# Shaping a nanobody against a bacterial UPF0235 protein

A histidine near the end of the chain distinguishes this site on UPF0235 protein FHP06_08210, from Actinomycetota. Its ring sits on a largely nonpolar helix, near a second helix that presents a glutamate. All structures and outcomes described here were computed, not measured.

Target: MRVTIRVRPGARKPEVGGTHDGALVVKVAAVPEGGRATQAALVALAEALGVPRRDVTLVTGMTSRTKIVEIPEESAPVYEALTHLP

Starting nanobody: QVQLQESGGGLVQAGGSLRLSCAASGTLSGVFLWGWYRQAPGKERELVAGIRGNGSTFYADSVKGRFTISRDNAKNTVYLQMNSLKPEDTAVYYCAVLKRLSASSSYVKAYWGQGTQVTVSS

A model of the two together, with the target as the first chain:
Amino acid sequence: MRVTIRVRPGARKPEVGGTHDGALVVKVAAVPEGGRATQAALVALAEALGVPRRDVTLVTGMTSRTKIVEIPEESAPVYEALTHLP
Amino acid sequence: QVQLQESGGGLVQAGGSLRLSCAASGTLSGVFLWGWYRQAPGKERELVAGIRGNGSTFYADSVKGRFTISRDNAKNTVYLQMNSLKPEDTAVYYCAVLKRLSASSSYVKAYWGQGTQVTVSS
Repeated sequence: MRVTIRVRPGARKPEVGGTHDGALVVKVAAVPEGGRATQAALVALAEALGVPRRDVTLVTGMTSRTKIVEIPEESAPVYEALTHLP
Repeated sequence: QVQLQESGGGLVQAGGSLRLSCAASGTLSGVFLWGWYRQAPGKERELVAGIRGNGSTFYADSVKGRFTISRDNAKNTVYLQMNSLKPEDTAVYYCAVLKRLSASSSYVKAYWGQGTQVTVSS
């Protein structure tokens, strides 16, 4: 299934939860340079969903903080729960 | 390790009420959501209501004003009070606990009950 995420680089620690304009917020410690924040966001999302990293793939938005990612259908309940965090 | 046991499901007429219970065993440290999902035949499981780690509650739009979630910490139990039930509320209701496995990471573990059937007749 495809979902929209909003990446926030430069955080103190990784954190996944809440929404910004309907996009799931993914906070990462990585800096916003050279695709590092993107890779850290996909790792953080896979960890938060409890799925293998290889099952979380970027669809669009390599250079954008707003990204479309592919996640497993079985992770949908956890994804939904994360969107309800403050 | 968390184990969940739902109870309180059953058959009720439209307009009626039911109270679901979810008792937990195990440690609840790190829980950021304790709530209820439901799955109707041929439909995907959907989040219905939850209590966040900070104690705040949320509800799906389809149940707002009709359902109330509460927690009794002494009994390690959450309740879903379902009022003004509609045939569309017919589903298996699952209790779920979502925990962060470490304060220093985003790792989440979901724990599920076996489900309790709610059937609302017209």

Numbering runs sequentially along each chain, with no antibody scheme. Initially, the nanobody's Leu47, Arg52 and Phe58 met that histidine, His84, while its CDR3 loop reached from target Val78 to Glu47 and Lys13. Each candidate carried two nanobody edits and was compared with the parent, the best design so far.

## Contacts along the two helices

Leucine 33 to tyrosine with serine 106 to aspartate ranked far lower. No reliable binding pose emerged. In CDR1, Leu33 had rested on target Ala81, and in CDR3, Ser106 had hydrogen-bonded to target Glu47 and the Ala44 backbone. A bulky ring may have crowded the helix, or aspartate may have repelled the glutamate.

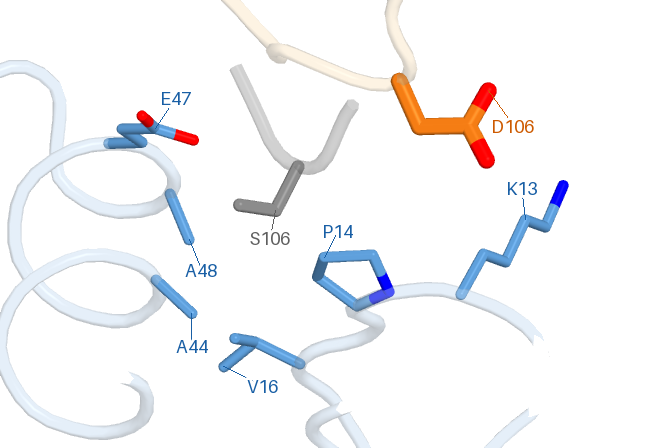
Serine 106 to aspartate, overlaid on the parent's pose near target Ala44 and Glu47, with the old side chain gray, the new orange and the target blue. Dashes in these pictures mark polar contacts in a single prediction; only those that persist from model to model count as bonds in the text.

Phenylalanine 32 to methionine and phenylalanine 58 to glutamine were predicted to weaken binding greatly. The rings, in CDR1 and CDR2, had covered target Leu82 and Leu85, and His84, respectively. With both replaced by flexible chains, the placement became uncertain.

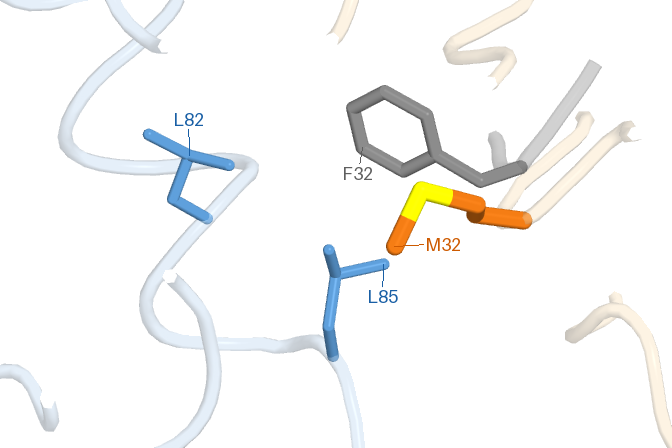
Phenylalanine 32 to methionine beside target Leu82 and Leu85.

With tyrosine 107 to serine and alanine 110 to leucine, the modelled interface improved, and this candidate became the parent. Ser107 gave up most of the tyrosine's contact with target Glu47. However, Leu110 lay against target Pro77 and Val78, where alanine had only grazed Val78, and the nanobody's Leu98 shifted from Val78 to Ala81 and Leu85. Fuller nonpolar coverage plausibly outweighed the losses.

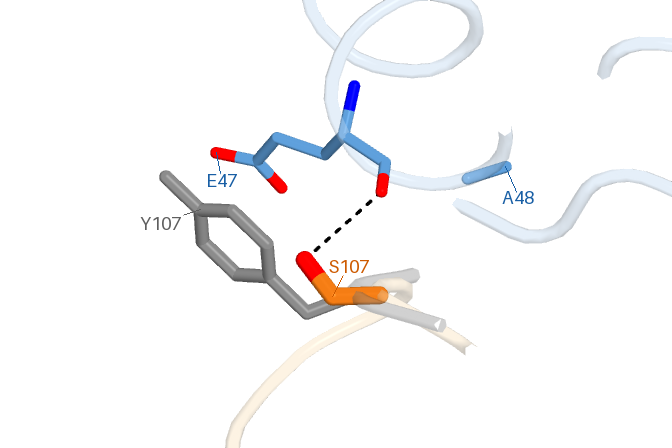
Tyrosine 107 to serine near target Glu47 and Ala48.

Arginine 52 to serine with leucine 110 to threonine made the modelled interface deteriorate sharply. Arg52, in CDR2, had leaned on target His84 and hydrogen-bonded to its backbone; serine did neither. The smaller, more polar Thr110 lost Pro77 and scarcely reached Val78.

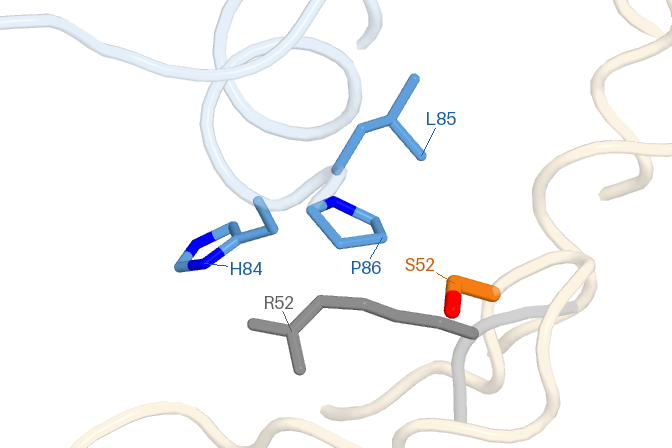
Arginine 52 to serine beside target His84, Leu85 and Pro86.

The candidate carrying arginine 52 to threonine and glycine 53 to arginine ranked lower. Thr52 lost the hold on target His84, and position 53 made no lasting contact before or after. An arginine next door apparently could not substitute.

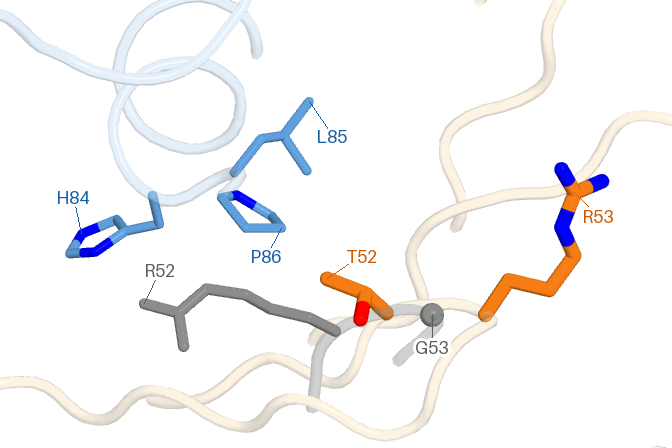
Arginine 52 to threonine and glycine 53 to arginine near target His84, Leu85 and Pro86.

Leucine 33 to tyrosine and leucine 98 to tyrosine were predicted to weaken binding severely. The complex had no dependable pose. Leu98 had sat against target Ala81 and Leu85, with Leu33 brushing both, so two rings may have overfilled the space.

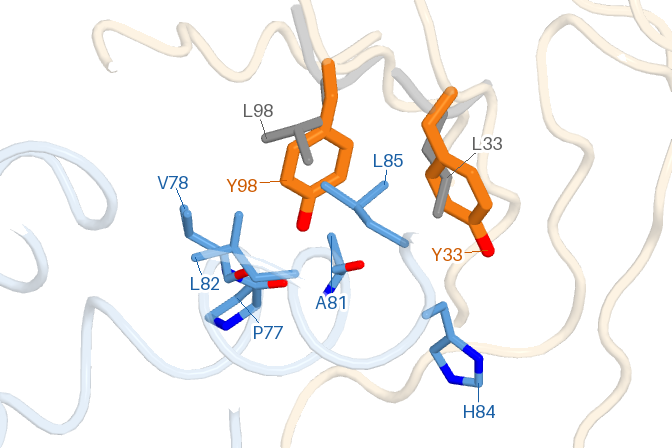
Leucine 98 to tyrosine and leucine 33 to tyrosine, overlaid on the parent's pose near target Ala81, His84 and Leu85.

## CDR3 from Lys13 to Val78

Alanine 103 to serine with serine 107 to arginine ranked higher and became the parent. Position 103, previously without a steady partner, formed a backbone hydrogen bond to target Lys13. Arg107 lay along Glu47, which serine had hardly reached. Its positive charge should suit that neighbor, although no salt bridge appeared.

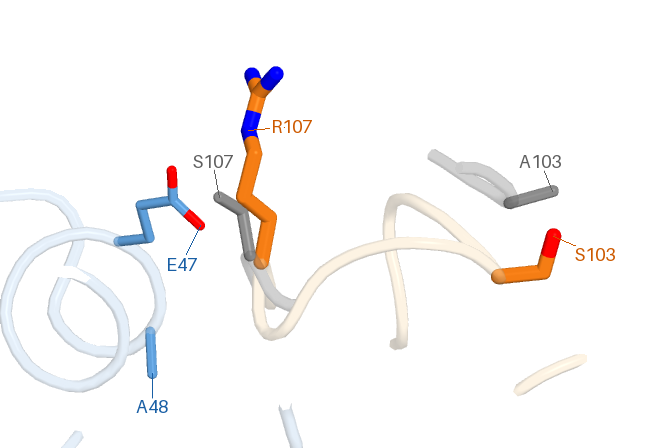
Serine 107 to arginine and alanine 103 to serine, with target Glu47 and Ala48.

After phenylalanine 58 to methionine and leucine 110 to tyrosine, the modelled interface deteriorated drastically. No convincing pose remained. The edits removed a ring from target His84 and introduced one where leucine had fitted Pro77 and Val78; either could have been responsible.

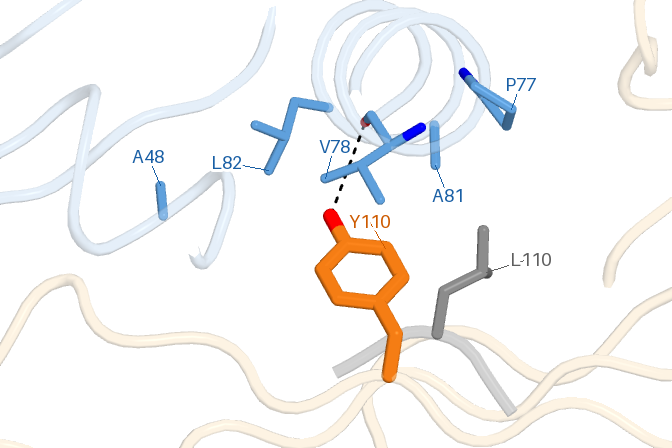
Leucine 110 to tyrosine near target Pro77, Val78 and Ala81.

Arginine 107 to serine with leucine 110 to isoleucine was predicted to weaken binding. Serine again only brushed target Glu47, and isoleucine kept Val78 but lost Pro77. Since isoleucine matches leucine in size, the branch position may matter.

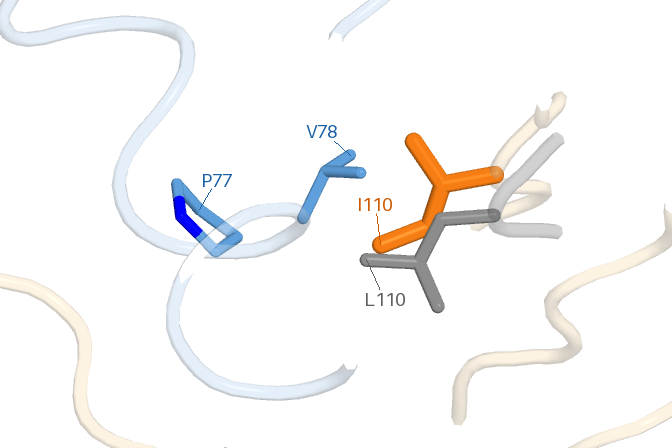
Leucine 110 to isoleucine beside target Pro77 and Val78.

Serine 106 to isoleucine and arginine 107 to asparagine left the ranking about level, so the parent stayed. Ile106 traded a hydrogen bond to the target's Ala44 backbone for packing against Pro14, Ala44, Glu47 and Ala48. Asn107 retained Glu47, but Ser103 lost its bond to Lys13. Gains and losses seemed to cancel.

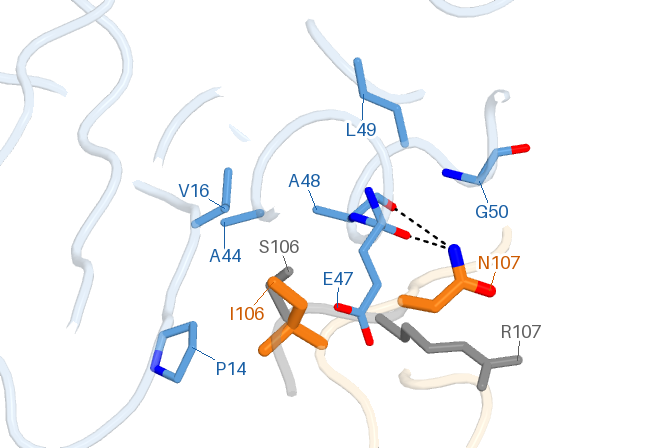
Serine 106 to isoleucine and arginine 107 to asparagine near target Pro14, Ala44, Glu47 and Ala48.

Arginine 107 to tyrosine with valine 108 to alanine ranked lower. Tyr107 added contact with target Ala44 and a hydrogen bond to Glu47, while position 108 remained loosely engaged. Yet the nanobody's Ser103 and Ser106 lost their hydrogen bonds, suggesting that a local gain came at the loop's expense.

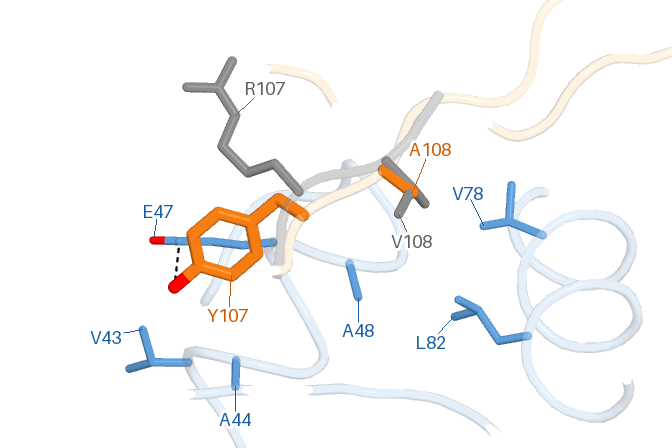
Arginine 107 to tyrosine and valine 108 to alanine near target Ala44, Glu47 and Ala48.

## The Pro14 and Ala44 patch and its surroundings

Phenylalanine 32 to leucine with serine 106 to proline was predicted to strengthen binding, and both edits were carried forward. Leu32 preserved contact with target Leu85. Pro106 exchanged serine's hydrogen bond for a broad fit against Pro14, Glu15, Val16, Ala44 and Glu47. The nanobody's Leu33 and Val108 also settled onto Ala81 and Leu82, respectively. Proline's compact ring probably suited this patch, though its effect was not isolated.

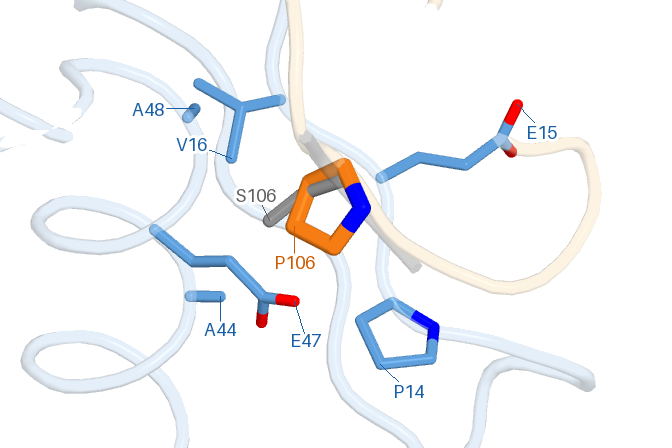
Serine 106 to proline among target Pro14, Glu15, Val16, Ala44 and Glu47.

The modelled interface deteriorated with serine 105 to aspartate and valine 108 to threonine. Asp105 lost serine's faint contact with target Pro14 and Glu47. Thr108 left Leu82 and hydrogen-bonded to the backbones of Glu47 and Ala48, while the nanobody's Leu98 lost Ala81 and Leu85. The new bonds apparently did not repay the lost packing.

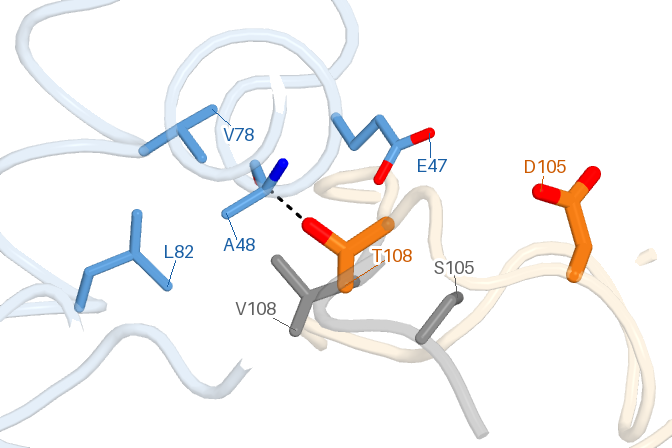
Valine 108 to threonine and serine 105 to aspartate near target Glu47, Ala48 and Leu82.

Leucine 98 to isoleucine with proline 106 to alanine ranked lower. Ile98 kept target Ala81 but lost Leu85, and Ala106 retained only Pro14 and Ala44. Coverage shrank at both patches, and a new salt bridge from the nanobody's Arg100 to target Glu15 seemingly could not compensate.

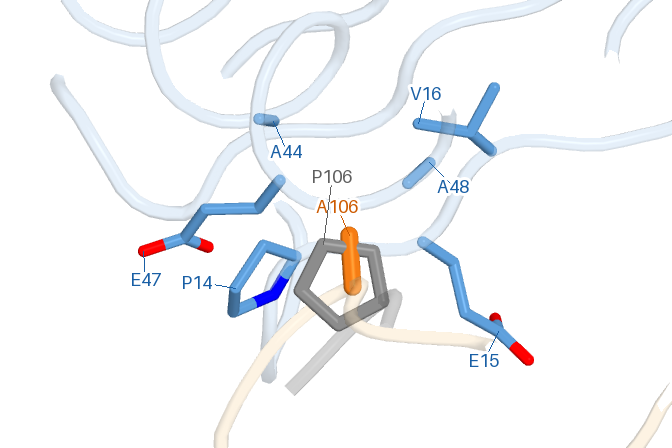
Proline 106 to alanine near target Pro14, Val16 and Ala44.

A large drop in rank followed leucine 33 to tryptophan and leucine 110 to alanine. Trp33 kept target Ala81 but swapped Leu85 for His84, from which the nanobody's Leu47 lost its packing. Ala110 released Pro77 and nearly released Val78. Crowding at one end of the helix and a gap at the other offered a plausible explanation.

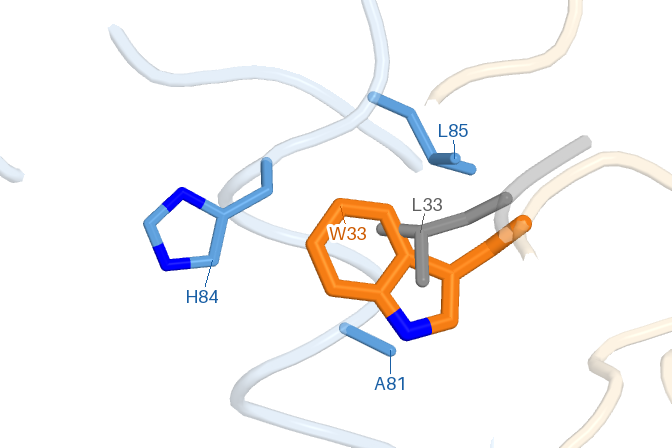
Leucine 33 to tryptophan beside target Ala81, His84 and Leu85.

Serine 104 to glutamate with proline 106 to valine left predicted binding essentially unchanged, and neither was kept. Glu104 had no steady partner, whereas serine had grazed target Pro14. Val106 reproduced proline's contacts and added Ala48, suggesting that compact nonpolar bulk mattered more than the ring itself.

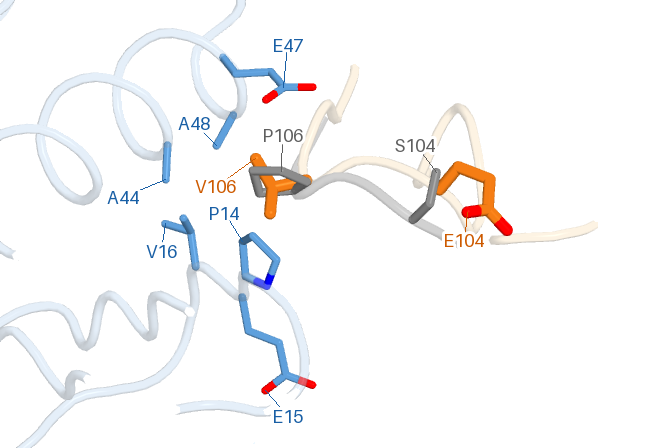
Proline 106 to valine and serine 104 to glutamate near target Pro14, Val16, Ala44 and Ala48.

The ranking also held steady for serine 103 to arginine and serine 105 to alanine, leaving the parent in place. Arg103 kept the bond to target Lys13, which used the nanobody's backbone and needed no particular side chain. Position 105 remained marginal, just brushing Glu47.

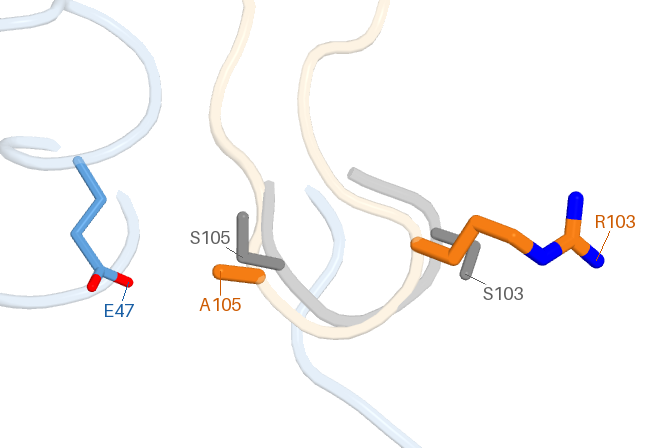
Serine 103 to arginine and serine 105 to alanine, with target Glu47.

## His84 and the CDR3 contacts

Phenylalanine 58 to histidine with proline 106 to tryptophan was predicted to weaken binding. His58 still met target His84, but the nanobody's Arg52 lost its packing there. Trp106 gained hydrogen bonds to the Val16 and Ala48 backbones while losing Pro14, Ala44 and Glu47. It may have been too large to sit as proline had.

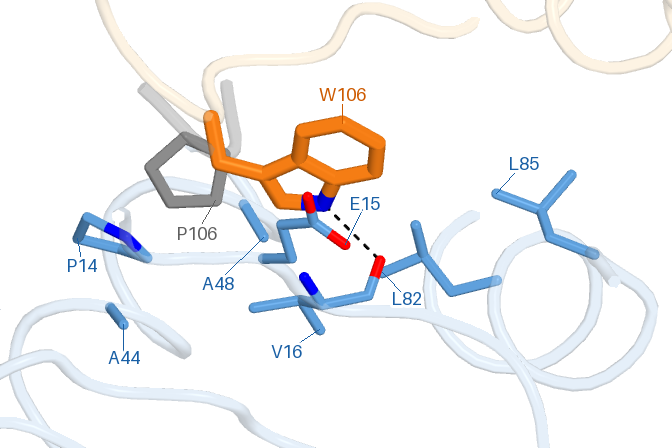
Proline 106 to tryptophan near target Pro14, Glu15, Val16 and Ala48.

With arginine 52 to lysine and leucine 98 to asparagine, the modelled interface deteriorated greatly. Lys52 preserved the hydrogen bond and packing at target His84 but lost Pro86. Asn98 kept Ala81, yet both it and the nanobody's Leu33 lost Leu85. A polar amide on this nonpolar surface was a plausible cost, though lysine may have contributed.

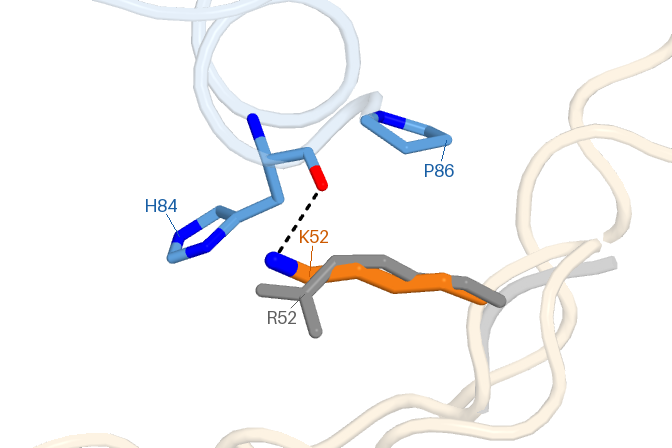
Arginine 52 to lysine beside target His84 and Pro86.

## The whole interface

The best design carried phenylalanine 32 to leucine, alanine 103 to serine, serine 106 to proline, tyrosine 107 to arginine and alanine 110 to leucine. It ranked far higher than the start, with a confidently modelled interface.

Final nanobody: QVQLQESGGGLVQAGGSLRLSCAASGTLSGVLLWGWYRQAPGKERELVAGIRGNGSTFYADSVKGRFTISRDNAKNTVYLQMNSLKPEDTAVYYCAVLKRLSSSSPRVKLYWGQGTQVTVSS

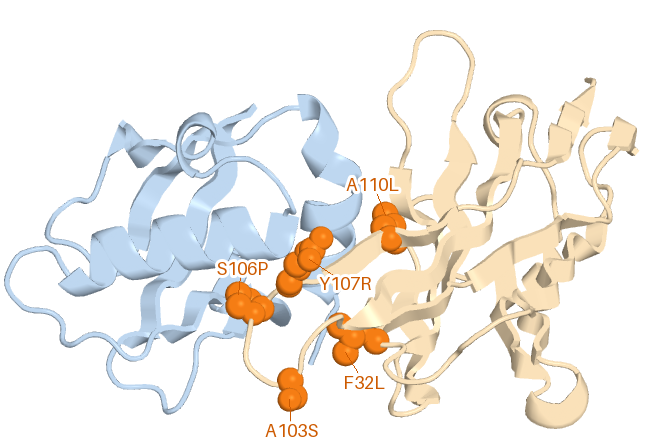
The final complex, with the target pale blue, the nanobody pale orange and side chains that differ from the start as orange spheres.

Although edits always came in pairs, the predictions favor a consistent pattern. Nanobody leucines at 32, 33 and 98 cover the target's Ala81 and Leu85 surface, Val108 meets Leu82, and Leu110 spans Pro77 and Val78. At target His84, the favored partners are Phe58 and Arg52, whose long side chain reaches the backbone. The untested framework residues Tyr37, Leu47 and Trp112 support the same helix.

Toward target Pro14 and Ala44, the predictions favor a compact nonpolar residue at nanobody position 106, such as proline or valine, followed by a side chain at 107 that reaches Glu47, such as arginine. Position 103 binds through its backbone and appears more tolerant. They argue against large aromatics at 33, 98, 106 or 110, short side chains at 52 or 110, and trading nonpolar packing for extra hydrogen bonds.